Nanobody design against prepilin peptidase-dependent protein A

The target is prepilin peptidase-dependent protein A from Gammaproteobacteria.

Target sequence: MQSFFAYLAGKAIFRRRARANRRGILDAMNREHGYTLMETLVTLTLMMILSVGGLYGWQRWQQQQRLWQTAVQVRDFLLFLRDDANAYNRDRVLRVGQDEVGWCLSAEGEGPDCASGTSFTLRPRWPGITLAGVTPGLGFYGLRSTAWAGNLRLQSAAGSWSIVISHWGRIRLCRSDSAGGCQ

Starting nanobody, numbered sequentially rather than by an antibody scheme: EVQLQASGGGFVQPGGSLRLSCAASGSTSSVFNIGWFRQAPGKEREFVSAINTFNPRISYYADSVKGRFTISRDNSKNTVYLQMNSLRAEDTATYYCAPQSDGSYEYDYDYWGQGTQVTVSS

Computed backbone of the complex, before any changes:
């Protein structure tokens, strides 16, 4: 007898709680619609501001990485030319080529400029990186480990890097030509 | 502080020869290369030739002057020479010499001075 009434009472309590939860949800939506609309506009505005700032930061970071990776690529190419000049007792004088695609670096005396497929020609991987300056005659001169001191300057919207060659063939990366900023 | 003075310019007929001098004075120990540049009226300065001050056998020439011009150095006088042969009308310009130090990507324009005029005309 008591089990039957407890069973029915349990069902009534459950139904009352379910209805209260549904009404509370609807009331919250209705009560906040005008006030929530103003809060929603402020939240969307803040999210748009943060999203623009985040995209700008990502694009700036990516452009900086591309510039730096291009500087490393040029340094490694120069290291290769130095090692080649020393190993084979020959001169590797750097030439700057230009074609419809962009600039390239080529070692003197090894066929056409900017031709693809040779290890003595370098092209940048990304557009928007310019070769702002190259010391005339820059290169490596035979087994004596003699180098023409000078630099290459790479420039983009993200800034600039210089690749600096000392008289003895030491190659360094320098940011923005600052005297103390070399690695 | 290094000081460079260019001299030896003049008038010459096409096919003629001139020898320019670049006398260096002051602190030359940090100068690794000495370069010759020229500027014609209304044009930008262009590279002509350069020589390594440590090893005078190491020199470089612009394509427009290769085979006609010879750069050399006299250590006893601390002077760099540019021998210009087979001169052409397009070689008419003011010629400058400038130093280059290790760790710099430019020749030092502050030492370019007045230069020396070379005029090639019939």
């Amino acid at each position: 007898m008591q089990s039957f009434f407890a069973y029915l009472a349990g069902k009534a309590i459950f139904r009352r709680r379910a209805r209260a939860n549904r009404r509370g949800i609807l009331d919250a939506m209705n009560r906040e619609h005008g006030y929530t609309l103003m809060e929603t506009l402020v939240t969307l505005t803040l999210m748009m501001i943060l999203s623009v700032g985040g995209l700008y930061g990502w694009q700036r970071w990516q452009q900086q990485q591309r510039l730096w990776q291009t500087a490393v690529q040029v340094r490694d190419f120069l290291l290769f030319l130095r090692d080649d000049a020393n190993a084979y007792n020959r001169d590797r004088v750097l030439r700057v080529g230009q074609d419809e695609v962009g600039w390239c670096l080529s070692a003197e005396g090894e066929g056409p400029d900017c031709a693809s497929g040779t290890s003595f020609t370098l092209r940048p991987r990304w557009p928007g990186i310019t070769l702002a300056g190259v010391t005339p005659g820059l290169g490596f001169y035979g087994l004596r480990s003699t180098a023409w001191a000078g630099n290459l300057r790479l420039q983009s919207a993200a800034g600039s890097w210089s690749i600096v060659i000392s008289h003895w063939g030491r190659i360094r990366l320098c940011r923005s030509d600052s005297a103390g900023g070399c690695q | 502080e290094v000081q460079l003075q260019a001299s030896g310019g003049g008038f010459v007929q096409p096919g003629g020869s001139l020898r320019l001098s670049c006398a260096a004075s002051g602190s030359t120990s940090s100068v690794f290369n000495i370069g010759w540049f020229r500027q014609a009226p209304g044009k930008e300065r262009e590279f002509v030739s350069a020589i390594n001050t440590f090893n005078p056998r190491i020199s470089y020439y612009a394509d427009s002057v290769k085979g006609r011009f010879t750069i050399s150095r006299d250590n006893s006088k601390n002077t760099v020479y540019l021998q210009m042969n087979s001169l052409r009308a397009e070689d008419t310009a003011t010629y400058y010499c400038a130093p280059q130090s290790d760790g710099s990507y430019e020749y030092d324009y502050d030492y370019w001075g007045q230069g020396t005029q070379v005029t090639v005309s019939s």

All structures and binding changes here are computed predictions, not laboratory observations.

The first round changes the binder's arginine 57 to glutamate in CDR2, where the arginine has no steady contact with the target. The variant is predicted to bind more tightly than the starting nanobody and becomes the best design so far. Glu57 forms a salt bridge with target Arg144, and binder Asn55 now rests against that arginine too. Replacing a positive charge with a negative one probably makes this loop a better neighbor for Arg144.

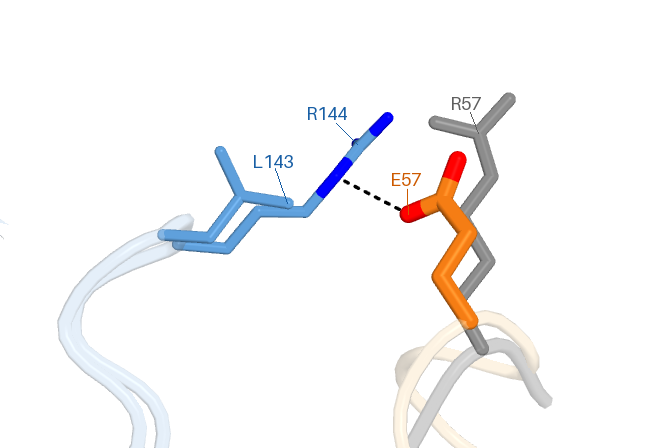
Arginine 57 to glutamate near target Leu143 and Arg144, with the old side chain in gray, the new one in orange and target residues in blue. Only one of the repeated predictions is pictured each time, with dashes for its possible hydrogen bonds; some don't hold up in repeat predictions, and the text doesn't count them.

Round 2 changes asparagine 33 to leucine in CDR1, where the asparagine lies against target Trp148. Built from the best design so far, this variant is predicted to be a far weaker binder and is dropped. It yields no reliable model of the complex. Leucine might seem a natural partner for tryptophan, but the site may need a polar amide or have no room for leucine's branched shape.

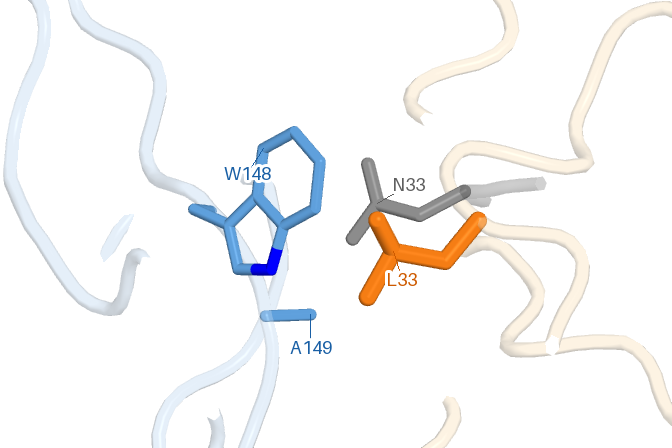
Asparagine 33 to leucine, with target Trp148 and Ala149.

Round 3 changes glutamine 100 to asparagine in CDR3. The glutamine hydrogen bonds to the backbone of target Ala149. This binder is expected to hold the target far less avidly than the best design so far, so Gln100 stays. Its position on the target is uncertain. Asparagine keeps the amide but is one carbon shorter, which may leave the target backbone out of reach.

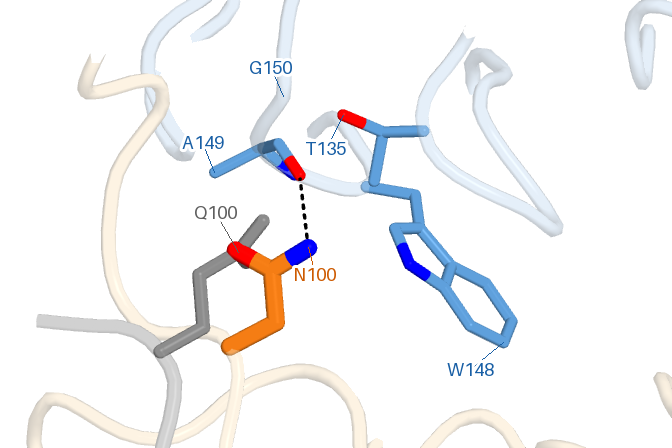
Glutamine 100 to asparagine, with target Thr135, Trp148, Ala149 and Gly150.

Round 4 changes isoleucine 58 to alanine in CDR2, where the isoleucine touches target Tyr141, Thr146 and Trp148. The substitution is predicted to help, and it joins Glu57 in the best design so far. Ala58 retains only Tyr141, and the salt bridge from Glu57 is lost. However, binder Asn55 gains a hydrogen bond to the backbone of target Leu143 and contact with Thr146, while binder Tyr60 reaches target Arg95. The smaller side chain probably lets the loop settle into a better fit.

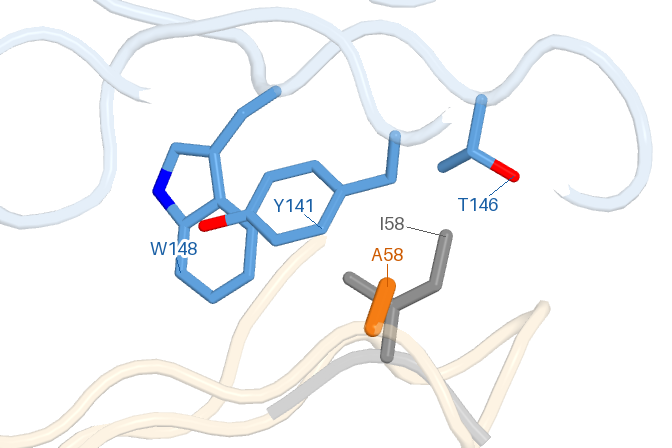
Isoleucine 58 to alanine, with target Tyr141, Thr146 and Trp148.

Round 5 changes phenylalanine 54 to isoleucine, at a CDR2 position that leans on target His167. The prediction is a worse binder than the best design so far, and the substitution is set aside. Ile54 still touches His167, but in CDR3, Tyr105 loses target Ala149 and Tyr107 loses target Pro136. A flat ring may sit better against the histidine than a branched chain does, helping to orient the whole binder.

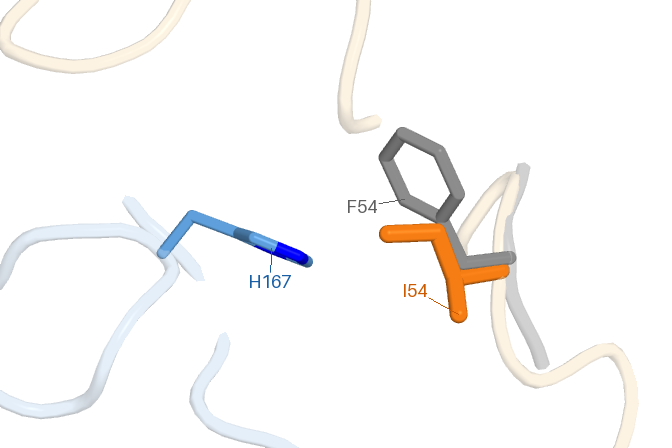
Phenylalanine 54 to isoleucine, with target His167.

Round 6 changes alanine 50 to tyrosine in CDR2, where the alanine's methyl group meets target Trp148. Predicted binding is severely impaired relative to the best design so far, which keeps Ala50. No convincing bound arrangement emerges. If a methyl group already reaches the tryptophan, a tyrosine ring probably crowds it.

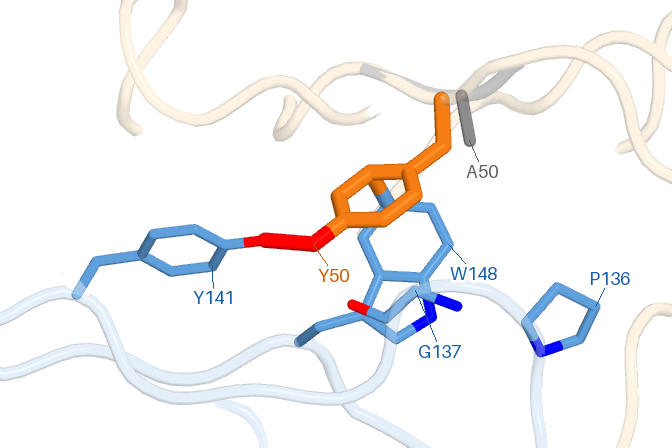
Alanine 50 to tyrosine, with target Pro136, Gly137, Tyr141 and Trp148.

Round 7 changes phenylalanine 54 to leucine, again replacing the ring that meets target His167. Modelled binding is much looser than for the best design so far, and Phe54 is retained. Leu54 only grazes target Arg144 and Trp168. Binder Tyr105 gains target Asn151, but binder Tyr60 loses its hydrogen bond and packing with target Arg95, and binder Lys66 loses a salt bridge with target Glu110. Taken with the isoleucine result, this suggests that hydrophobicity alone cannot replace the aromatic ring.

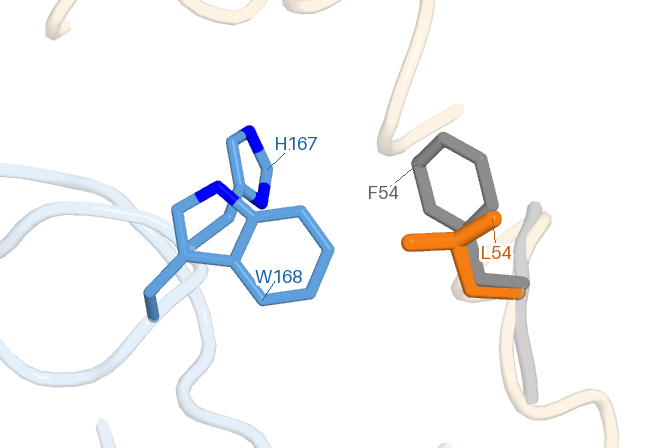
Phenylalanine 54 to leucine, with target His167 and Trp168.

Round 8 changes asparagine 55 to aspartate in CDR2. The asparagine hydrogen bonds to target Thr146 and the Leu143 backbone, and nestles against Arg144 and Thr146. The variant is computed to be a much weaker binder than the best design so far and is discarded. The model cannot place it with confidence. Aspartate has nearly the same shape but cannot donate a hydrogen bond, a loss that may outweigh any attraction to Arg144.

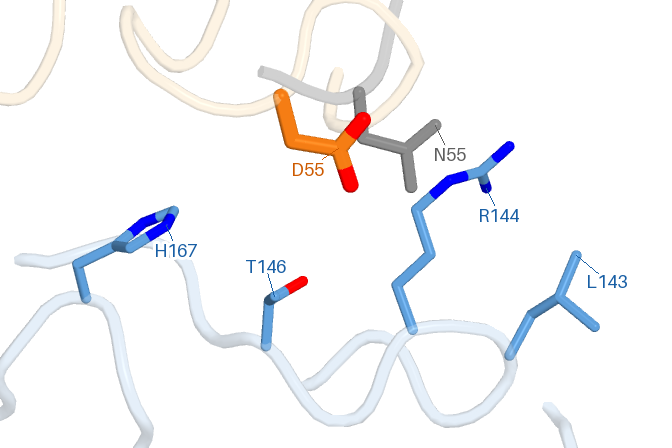
Asparagine 55 to aspartate, with target Leu143, Arg144, Thr146 and His167.

Round 9 changes tyrosine 105 to isoleucine in CDR3. The tyrosine has a backbone hydrogen bond with target Thr135 and touches Ala149, Gly150, Val164 and Ser166. This binder is expected to bind about as avidly as the best design so far, and the substitution is not adopted. Ile105 keeps Gly150 and Val164 and adds Asn151, while the other contacts go. This patch seems able to accept either an aromatic or an aliphatic side chain.

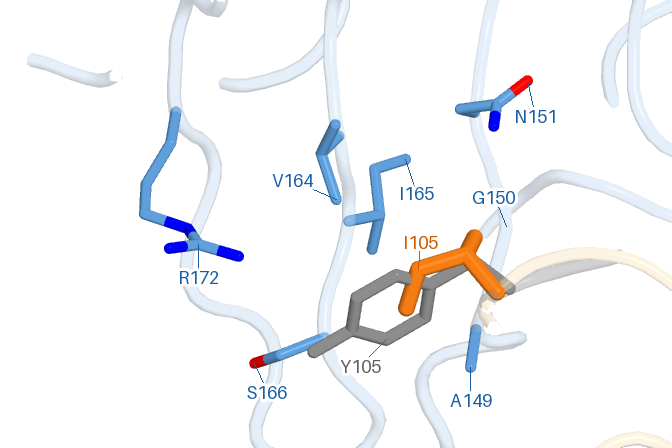
Tyrosine 105 to isoleucine, with target Ala149, Gly150, Asn151, Val164, Ile165, Ser166 and Arg172.

Round 10 changes serine 59 to aspartate in CDR2, where the serine just brushes target Tyr141 and Trp148. The substitution seems to do little to predicted binding, so the best design so far stands. Asp59 is equally marginal in its contacts. Binder Tyr105 picks up target Asn151, while binder Tyr60 lets go of target Arg95. Position 59 probably has too little hold on the target for the added charge to matter.

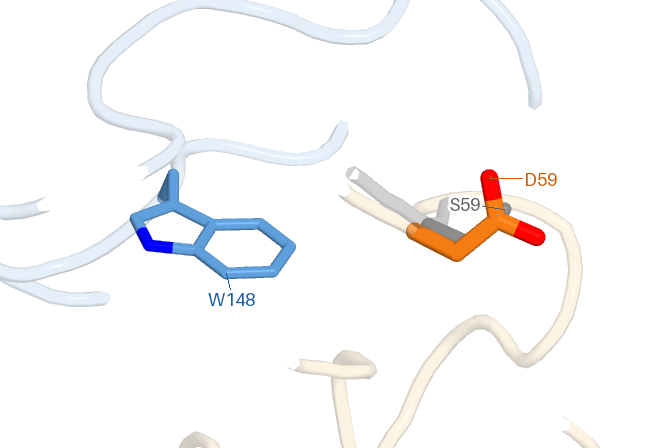
Serine 59 to aspartate, with target Trp148.

Round 11 changes alanine 58 to tyrosine, at the CDR2 position touching target Tyr141. The model predicts a worse binder than the best design so far, so the alanine remains. Tyr58 still meets Tyr141, but binder Asn55 loses its hydrogen bonds to target Leu143 and Thr146 and its packing against Thr146. Since alanine is favored over both isoleucine and tyrosine, bulk here likely keeps Asn55 from its partners.

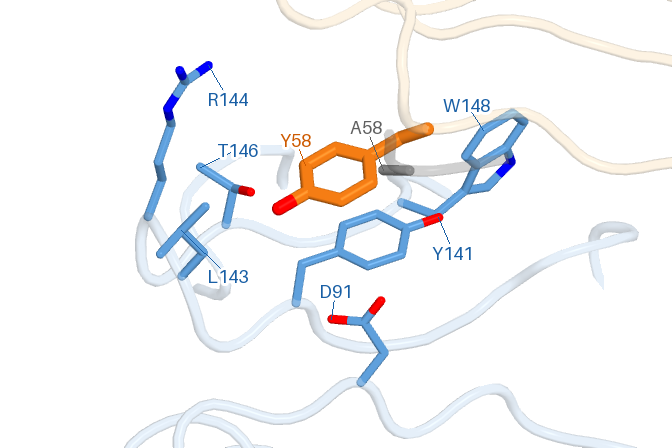
Alanine 58 to tyrosine, with target Asp91, Tyr141, Leu143, Arg144, Thr146 and Trp148.

Round 12 changes isoleucine 51 to tryptophan in CDR2. The isoleucine makes only glancing contact with target Trp148. Against the best design so far, computed binding is heavily impaired, and the variant goes no further. There is no dependable structure of the complex to explain why. This position usually points into a nanobody's core, so a large ring might distort CDR2.

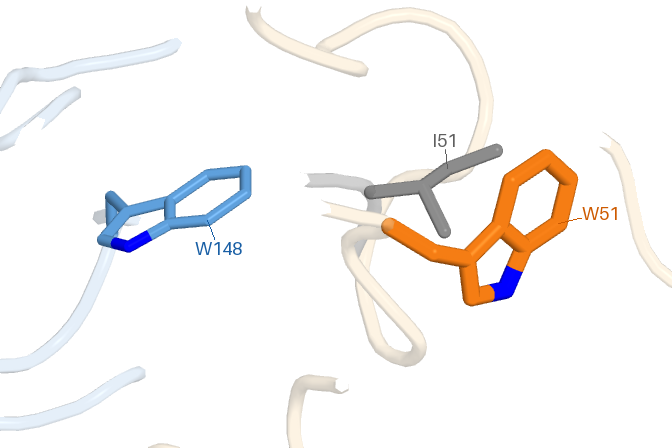
Isoleucine 51 to tryptophan, with target Trp148.

Round 13 changes tyrosine 107 to threonine in CDR3, where the tyrosine rests on target Pro136. Predicted binding is roughly on par with the best design so far, which keeps its tyrosine. Thr107 and binder Ser104 gain backbone hydrogen bonds with target Asn151, and binder Tyr105 reaches target Cys174 and Cys182. Meanwhile, binder Tyr60 parts from target Arg95, and binder Lys66 from target Glu110. The gains and losses appear to cancel.

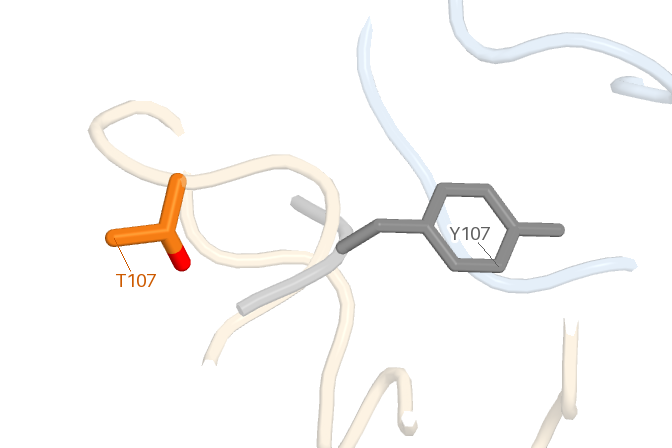
Tyrosine 107 to threonine, with the old binder laid onto the new pose and no target residue near enough to draw.

Round 14 changes phenylalanine 32 to glutamate in CDR1, where the ring lies against target His167. The resulting design is predicted to be far weaker than the best design so far and is not kept. No trustworthy binding geometry is found. Glutamate removes a broad nonpolar surface and may bring a poorly compensated charge into the interface.

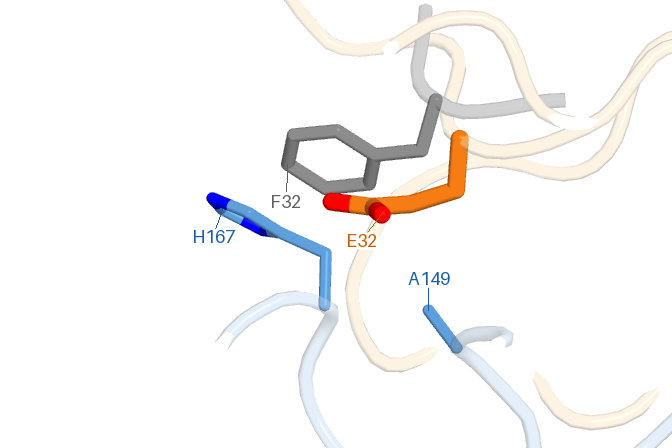
Phenylalanine 32 to glutamate, with target Ala149 and His167.

Round 15 changes glutamine 100 to aspartate, replacing the CDR3 residue that hydrogen bonds to the backbone of target Ala149. This binder is expected to bind much less avidly than the best design so far, and Gln100 stays again. As with asparagine, the bound position is unresolved. Both replacements are shorter than glutamine, which points to reach as the likely requirement, and aspartate also lacks a hydrogen bond donor.

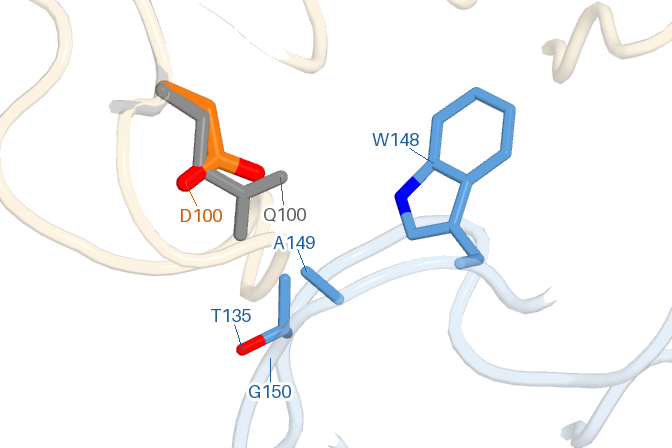
Glutamine 100 to aspartate, laid onto the earlier design's pose, with target Thr135, Trp148, Ala149 and Gly150.

Round 16 changes asparagine 33 to glutamine, at the CDR1 position beside target Trp148. The substitution is predicted to improve on the best design so far and is carried forward. Gln33 maintains the tryptophan contact, and binder Tyr60 now touches Trp148 as well. Given the leucine result, the site seems to prefer an amide, and glutamine's longer, more flexible chain may let the binder close around the ring.

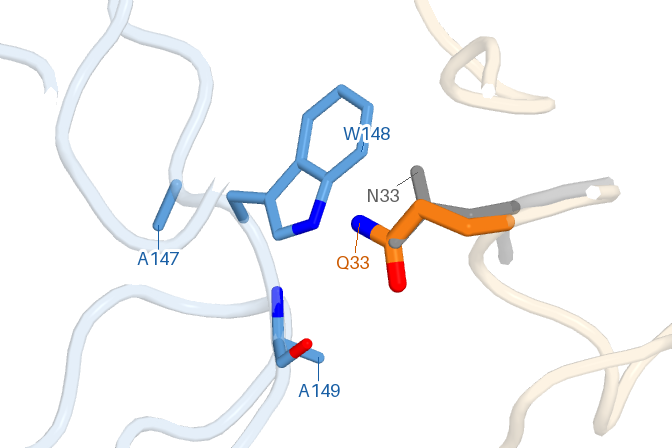
Asparagine 33 to glutamine, with target Ala147, Trp148 and Ala149.

The best design overall combines arginine 57 to glutamate, isoleucine 58 to alanine and asparagine 33 to glutamine. It has a confidently modelled interface and is predicted to bind far better than the starting nanobody.

Final sequence: EVQLQASGGGFVQPGGSLRLSCAASGSTSSVFQIGWFRQAPGKEREFVSAINTFNPEASYYADSVKGRFTISRDNSKNTVYLQMNSLRAEDTATYYCAPQSDGSYEYDYDYWGQGTQVTVSS

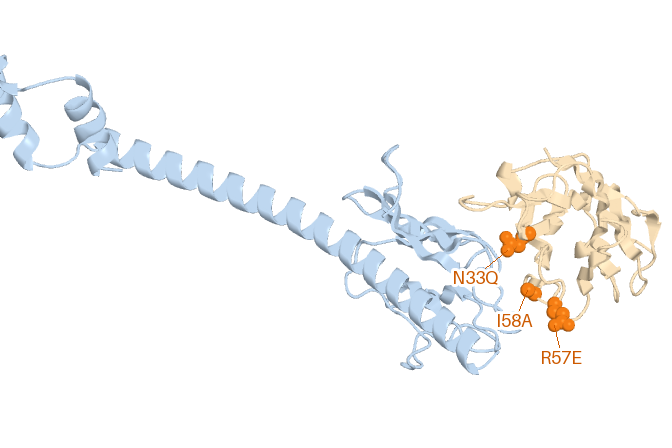
The final complex, with the target in pale blue, the binder in pale orange and side chains that differ from the start as orange spheres.

The predictions favor a binder that closely surrounds target Trp148, here with Gln33, Ala50, Asn52 and Tyr60. They prefer glutamine at position 33 and a small side chain at 50. Alanine at 58, against target Tyr141, appears to leave room for the loop to fit. Around target His167, the binder's aromatic Phe32 and Phe54 are favored over every replacement tried.

The favored polar anchors are neutral amides of the right length: binder Asn55 for target Leu143 and Thr146, and binder Gln100 for the backbone of target Ala149. Glutamate is preferred to arginine at binder position 57, although its salt bridge does not persist. Binder Phe47, Tyr60 and Tyr107 cover target Pro136, and binder Ser104 and Tyr105 meet target Asn151. Binder Asp63 pairs with target Arg95, though binder Lys66 puts a like charge nearby.

Binder positions 59, 105 and 107 tolerate the substitutions tried without predicted gain. The predictions argue against large rings at 50, 51 and 58, leucine at 33, aliphatic replacements at 54, a negative charge at 32 or 55, and shortening the side chain at 100.